Engineer: A methionine on a helix of the target lies amid a cluster of hydrophobic binder side chains. The target is heme oxygenase from Paracoccaceae, and the design is a 63-residue minibinder.

Target sequence: MLDPVTASTDAAAPSLRAALRSDTRPAHEALDMRISPLNLLIAERRDAFCRIHRLGFSTLRAACGGQAAEATGALRRILTVLDEGLCDTAPDAPLPAPRLHPDAVAYLVLGSQMGTEMMRRGLPEDQQTGYFGQEPDMEAWRAFCKRMGGIDSTTPEAARILSDANRAFAIFAAAADRILMLDAQETLLAQAS

Starting binder: LSELTPEDREEFERRFKEFKKKFLKDHPEAKEDYGLLARLFYQQPEIFAEIVEEIIERRKAKR

A model of the two together, with the target as the first chain:
């Protein structure tokens, strides 16, 4: 199916940058509902948060073949730090996922770094370590946002990127569900013993 | 923050401190609840990037 000849030509379409933010908001909020109850001052909850993100990012890495545009280096570094901080916790196998567009994965990776930096600044200094001690790759973020800002959100590739970004948020929600379910089971078993 | 000079990093921290003061005025429940503060900041990912962009744009204008 080709793009309509007359669609939206009578009004400025938002850039893909703006569309990414607005179109992913419901999926972002759904993820927030799952992870916002995690009190990061509690070590077990902070570990669960990190385990969720290790599973989410490793799934995204597998889904894009390790190619996340401007975020490729950041994705590698994030997983290295998560693996290091969780070295006593066996890695979870990546979730099943379709192939994802590299730009959709880049949005998740770089956006998560912005969110993590904001989150880090809300934590006491002695807890700003490991995953929560990382600085965002601002050069990659600026380059990505500039490139996305120059893309018309109405193209088929833009639609694919928007759809895949929503799938990427859904992957993190699934990772949260899986890790939090496992954590609850482990707690119940420890109490029973 | 690799592209910020030490002077620009100090300016960023000043601006972020002002933002945080304003934010805590609107969210007094988060003042001593770092877990809540962290979660509420998570919902503001654009502010960090916007402050950096303003600093970089101001630096370009000085050249």
């Amino acid at each position: 199916m080709l793009d309509p000849v007359t669609a939206s030509t009578d009004a400025a379409a938002p850039s893909l940058r703006a569309a990414l933010r607005s179109d992913t908001r419901p999926a972002h909020e759904a993820l927030d509902m799952r992870i916002s109850p995690l009190n990061l001052l509690i070590a077990e909850r902070r570990d669960a948060f990190c385990r969720i993100h290790r599973l989410g990012f490793s799934t995204l890495r597998a889904a894009c073949g390790g190619q996340a545009a401007e975020a490729t280096g950041a994705l590698r570094r994030i997983l290295t730090v998560l693996d290091e901080g969780l070295c006593d916790t066996a890695p979870d196998a990546p979730l099943p996922a379709p192939r994802l567009h590299p730009d959709a994965v880049a949005y998740l990776v770089l956006g998560s770094q912005m969110g993590t930096e904001m989150m880090r600044r809300g934590l006491p200094e002695d807890q700003q370590t490991g995953y929560f001690g990382q600085e965002p790759d601002m050069e990659a973020w600026r380059a990505f946002c500039k490139r996305m800002g120059g893309i018309d959100s109405t193209t088929p590739e833009a639609a694919r990127i928007l759809s895949d970004a929503n799938r990427a948020f859904a992957i993190f929600a699934a990772a949260a569900d899986r890790i939090l379910m496992l954590d609850a089971q482990e707690t119940l078993l420890a109490q029973a013993s | 923050l690799s592209e910020l000079t030490p002077e620009d990093r100090e300016e960023f921290e000043r601006r972020f401190k002002e933002f945080k003061k304003k934010f805590l005025k609107d969210h007094p429940e988060a003042k001593e609840d770092y877990g809540l503060l962290a979660r509420l900041f998570y919902q503001q990912p654009e502010i960090f990037a916007e402050i950096v962009e303003e600093i970089i744009e101001r630096r370009k204008a000085k050249r």

Analyst: That is target M118, surrounded by binder F16, F19, F41, I47 and F48. All structures and binding effects here are computed, and only experiments could confirm them.

Engineer: The first step is F12->N in binder helix 1, where the phenylalanine rests against target R121. How does it fare?

Analyst: It ranks worse, so the starting design remains the baseline. The variant has no reliable pose, but asparagine probably gives up the ring's packing without offering the arginine a charge in return.

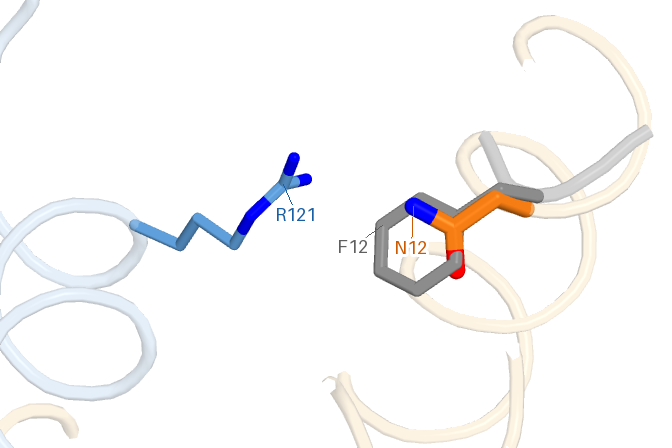
F12->N near target R121, overlaid on the earlier pose, with the old side chain gray, the new one orange and target residues blue. Throughout, dashed lines are the polar contacts of just the one model drawn; a bond that most other predictions lack is treated as absent in the text.

Engineer: Next door, binder E13 forms a salt bridge with target R121. What about E13->Y?

Analyst: Predicted affinity is lower, and E13 stays. The tyrosine's contacts are uncertain, though the replacement may leave R121 without a negative partner.

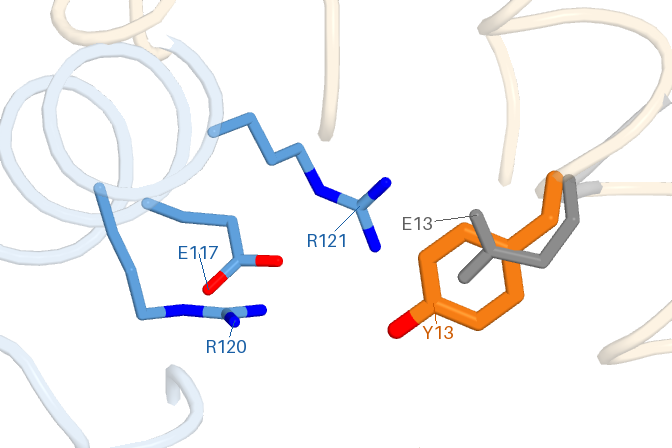
E13->Y on the earlier pose, with target E117, R120 and R121.

Engineer: E3, in the binder's opening loop, both packs against target R142 and pairs with its charge. What does E3->M do?

Analyst: It is predicted to bind better and becomes the baseline. M3 loses the salt bridge but lies against target M138 as well as R142, and binder E53 now meets R142 too. The added nonpolar contact may outweigh an exposed charge pair.

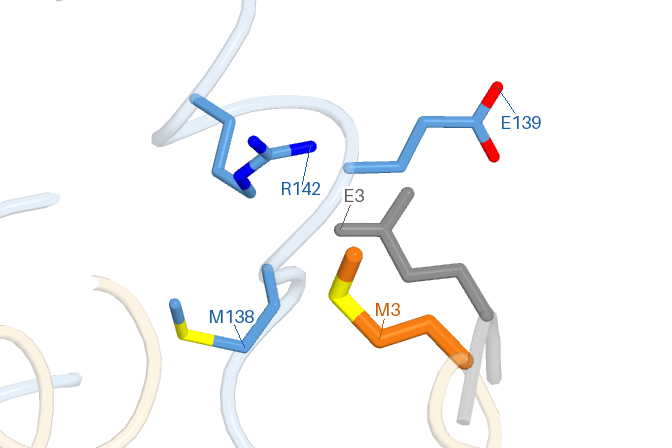
E3->M with target M138, E139 and R142.

Engineer: Then comes Q44->M/I56->W. Binder loop residue Q44 grazes target M118, and I56 in helix 3 leans on target R142.

Analyst: The pair ranks far worse and is dropped. No dependable pose emerges. Tryptophan could be too bulky beside R142, but either replacement might be responsible.

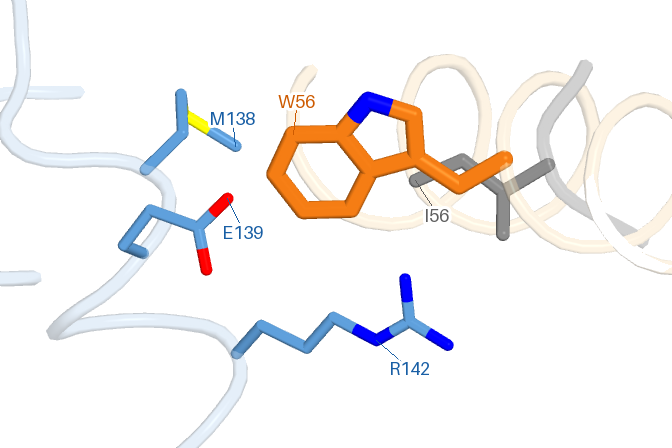
I56->W with target M138, E139 and R142.

Engineer: In binder helix 2, L37 covers target G122. How does L37->N compare?

Analyst: It underperforms badly in silico, so leucine stays. The new contacts are unresolved. Glycine leaves a flat patch on a helix, which a nonpolar leucine plausibly covers better than a polar amide does.

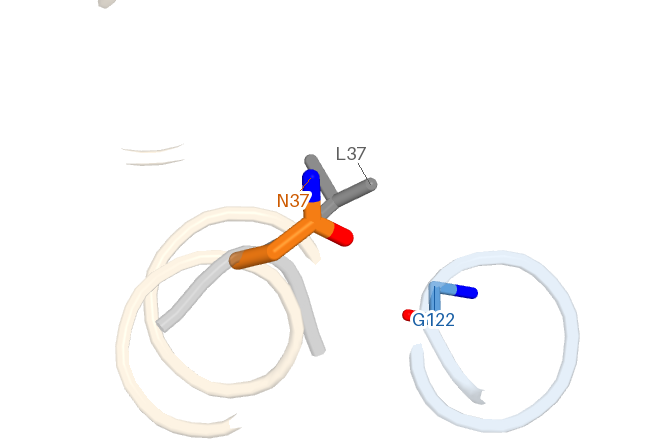
L37->N on the earlier pose, beside target G122.

Engineer: What of F16->I/F41->I? Both binder rings touch target M118 and R121, and F41, in helix 2, also reaches G122.

Analyst: Predicted affinity is far lower, and both phenylalanines remain. The variant cannot be placed with confidence. Shorter, beta-branched isoleucines may fit poorly around M118, although this step cannot separate their effects.

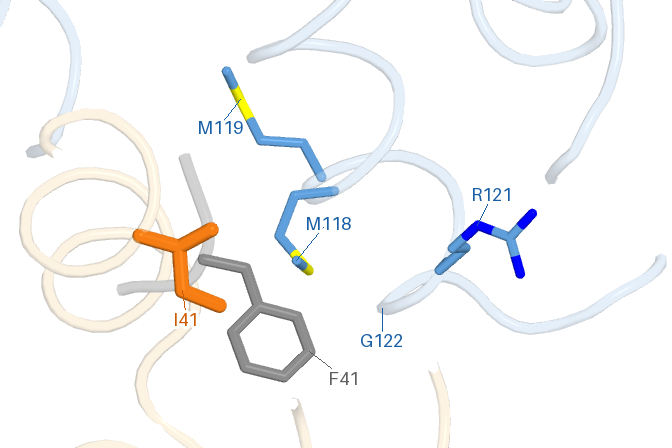
F41->I with target M118, M119, R121 and G122.

Engineer: Back in the binder loop, Q44->H changes the glutamine that skims target M118.

Analyst: That is computed to be favorable, and H44 joins the baseline. Histidine also only brushes M118, so its own contacts don't explain the gain. Elsewhere, binder A38 picks up contact with target M119, which could reflect a small shift in seating.

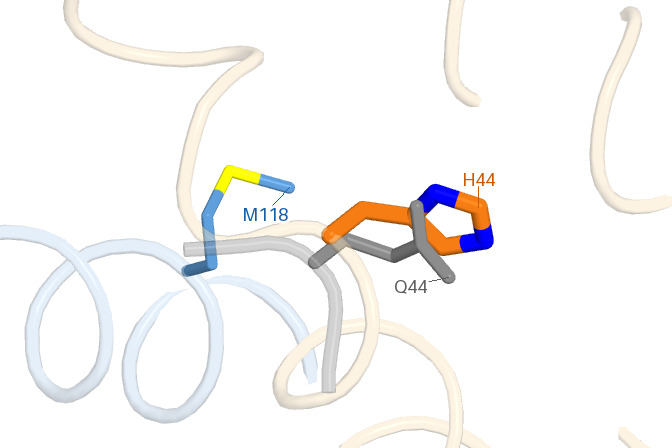
Q44->H beside target M118.

Engineer: Binder F12 still rests on target R121. What happens with F12->E?

Analyst: It ranks better and is carried forward. E12 forms a salt bridge with R121, while binder E13 loses its own. Binder F48 gains contact with R121 and binder L1 with target M138, while the A38 contact with target M119 lapses. Since neutral asparagine ranks worse here, the benefit probably comes from charge more than from removing the ring.

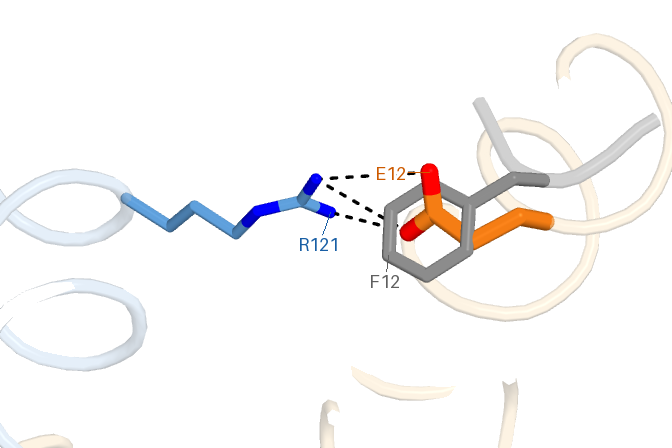
F12->E beside target R121.

Engineer: Binder R39, in helix 2, lies against target S36. How does R39->F do?

Analyst: It is predicted to bind far worse, leaving the baseline unchanged. There is no trustworthy pose, but a rigid, nonpolar ring may be a poor substitute for a flexible, polar chain beside serine.

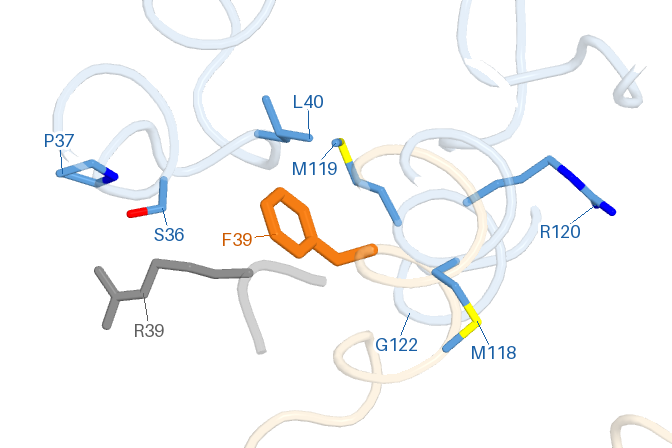
R39->F on the earlier pose, with target residues including S36, P37, L40 and M119.

Engineer: And R39->T/A49->L? That changes the same arginine on target S36, plus a helix 3 alanine in faint contact with target M114, M138 and W141.

Analyst: The combination is computed to be strongly unfavorable, and neither replacement is kept. Its binding arrangement is unclear. Threonine may fall short of S36, leucine may crowd its neighbors, or both.

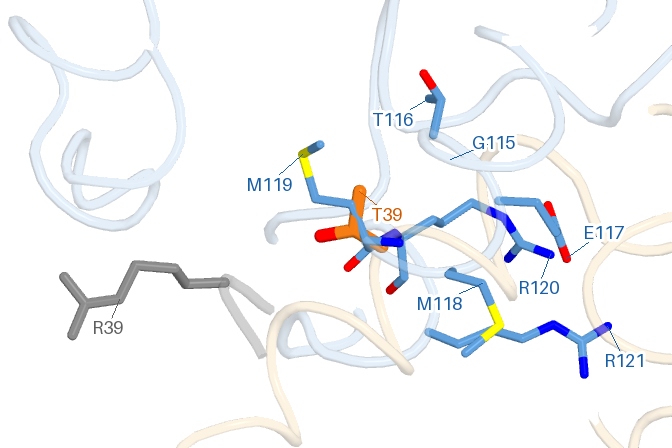
R39->T on the earlier pose, with target residues G115 through R121.

Engineer: Next is G35->N/F48->Y. Binder G35 in helix 2 hardly reaches target N39 and L41, while F48 in helix 3 sits among target E117, M118, R121, P136 and M138.

Analyst: This outperforms the baseline in silico, and both replacements are adopted. N35 packs against target N39 and L41 and hydrogen bonds to the backbone of target L40, while Y48 keeps the old ring's partners. Binder A38 regains target M119, and binder L1 leaves target M138. The new grip on the target loop is a plausible cause, but the tyrosine may contribute too.

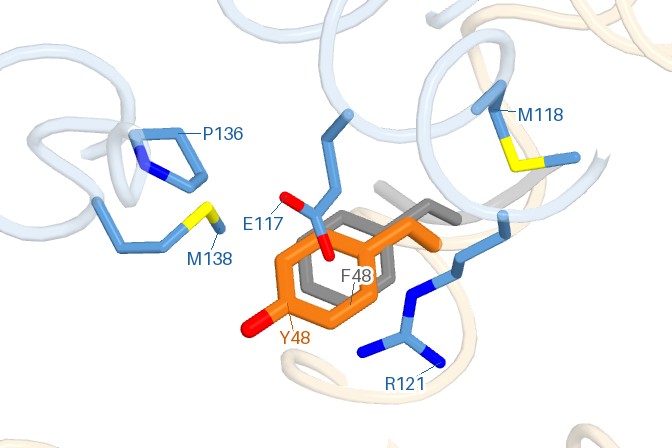
F48->Y with target E117, M118, R121, P136 and M138.

Engineer: On this baseline, binder R39 touches target S36 and hydrogen bonds to its backbone. What does R39->F do here?

Analyst: Again it ranks far worse, with no settled pose, and arginine stays. A phenylalanine side chain cannot donate that hydrogen bond, which may be part of the cost.

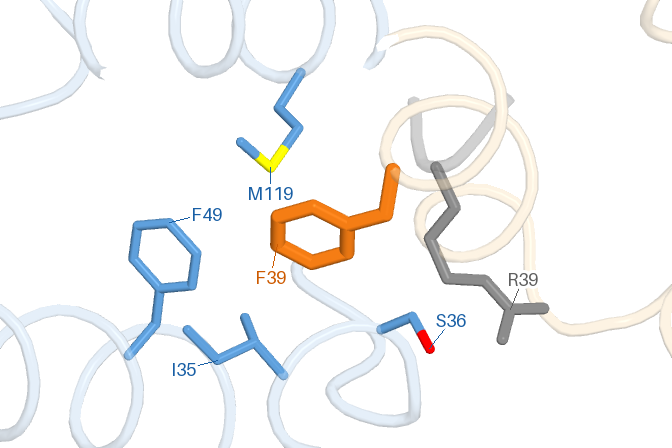
R39->F with target I35, S36, F49 and M119.

Engineer: E12->Y/P45->T changes the binder glutamate paired with target R121 and a loop proline resting on target M114. What is the result?

Analyst: Predicted affinity is much lower, so both are discarded. The new contacts can't be assigned. Losing the charge pair could hurt, as could loosening the loop, and the two effects remain entangled.

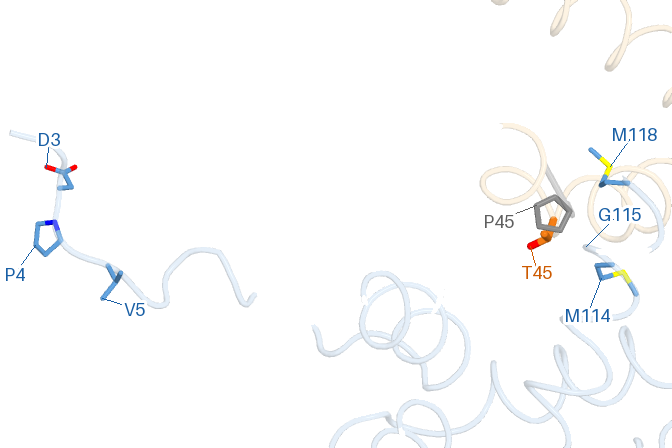
P45->T with target residues including M114, G115 and M118.

Engineer: How about F41->L, at the binder ring spanning target M118, R121 and G122?

Analyst: It ranks about the same, and the baseline keeps F41. The leucine retains only M118, while binder K20 gains a hydrogen bond to the backbone of target R121, perhaps offsetting the lost packing. An aromatic ring seems optional here.

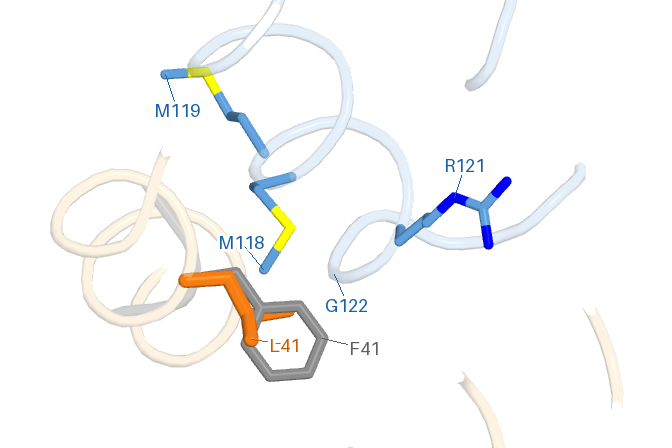
F41->L with target M118, M119, R121 and G122.

Engineer: Binder Y34, in helix 2, contacts target L41 and P124. What follows from Y34->P?

Analyst: Predicted affinity is essentially unchanged, and Y34 stays. Proline touches the same residues, suggesting that a small nonpolar ring is enough for this patch.

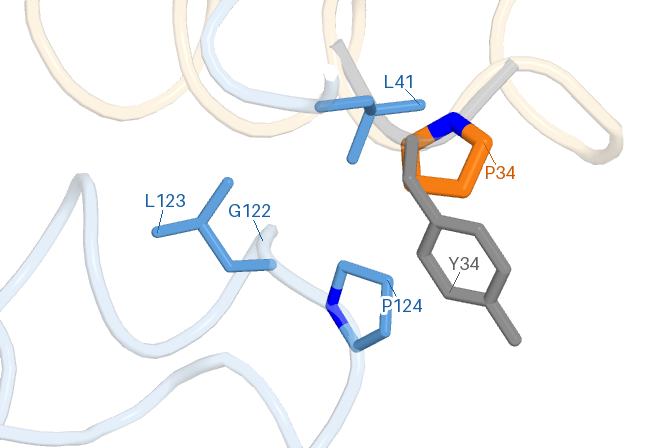
Y34->P with target L41, G122, L123 and P124.

Engineer: And A38->F? That binder alanine in helix 2 sits against target M119, G122 and L123.

Analyst: It is predicted to bind much worse and is set aside. No clear pose results, but the ring probably needs more room than there is between the binder and target helices.

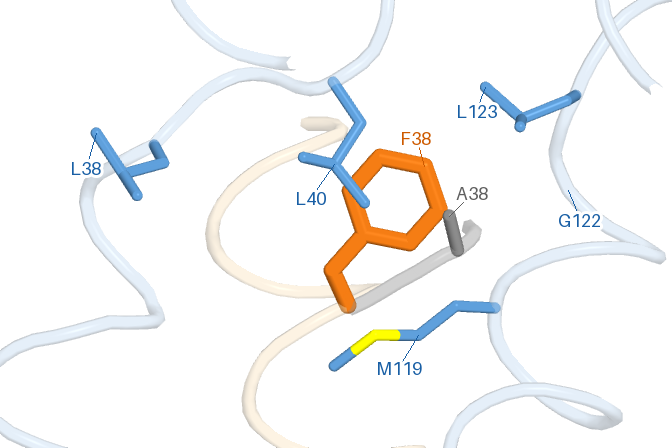
A38->F with target L38, L40, M119, G122 and L123.

Engineer: Which design is best overall?

Analyst: The one carrying E3->M/F12->E/G35->N/Q44->H/F48->Y. It ranks far better than the start, and its interface is predicted with confidence.

Its sequence is: LSMLTPEDREEEERRFKEFKKKFLKDHPEAKEDYNLLARLFYQHPEIYAEIVEEIIERRKAKR

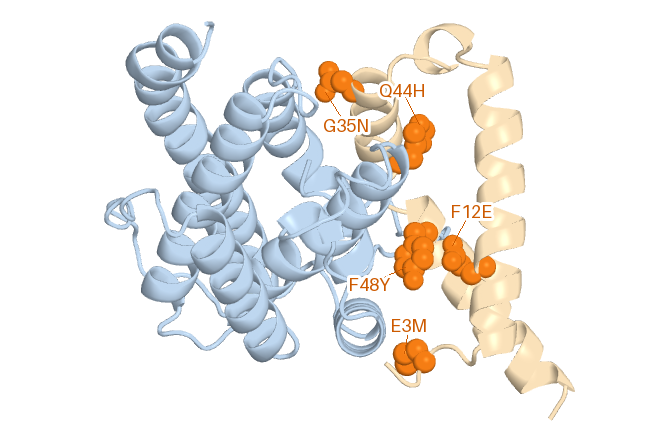
The final complex, with the target pale blue, the binder pale orange and side chains that differ from the start as orange spheres.

Engineer: So what does this target want from a binder?

Analyst: The predictions favor a hydrophobic cluster around target M118, supplied by binder F16, F19, F41, I47 and Y48, with leucine tolerated at 41. Over target G122, they favor a nonpolar side chain at binder position 37 and a small one at 38. Position 34 accepts either tyrosine or proline.

Around that core, they favor matched polar partners: binder E12 for target R121, binder R39 for target S36, and binder N35 for the backbone of target L40, although N35 is assessed only together with Y48. At target R142, methionine is preferred to glutamate at binder position 3, while binder E53 and E57 supply salt bridges in the final model.

They disfavor asparagine at binder positions 12 and 37, phenylalanine at 38 and 39, and leaving target R121 without an acidic partner. Isoleucines at 16 and 41 are unfavorable together, but as with the other rejected pairs, that warning applies to the combination.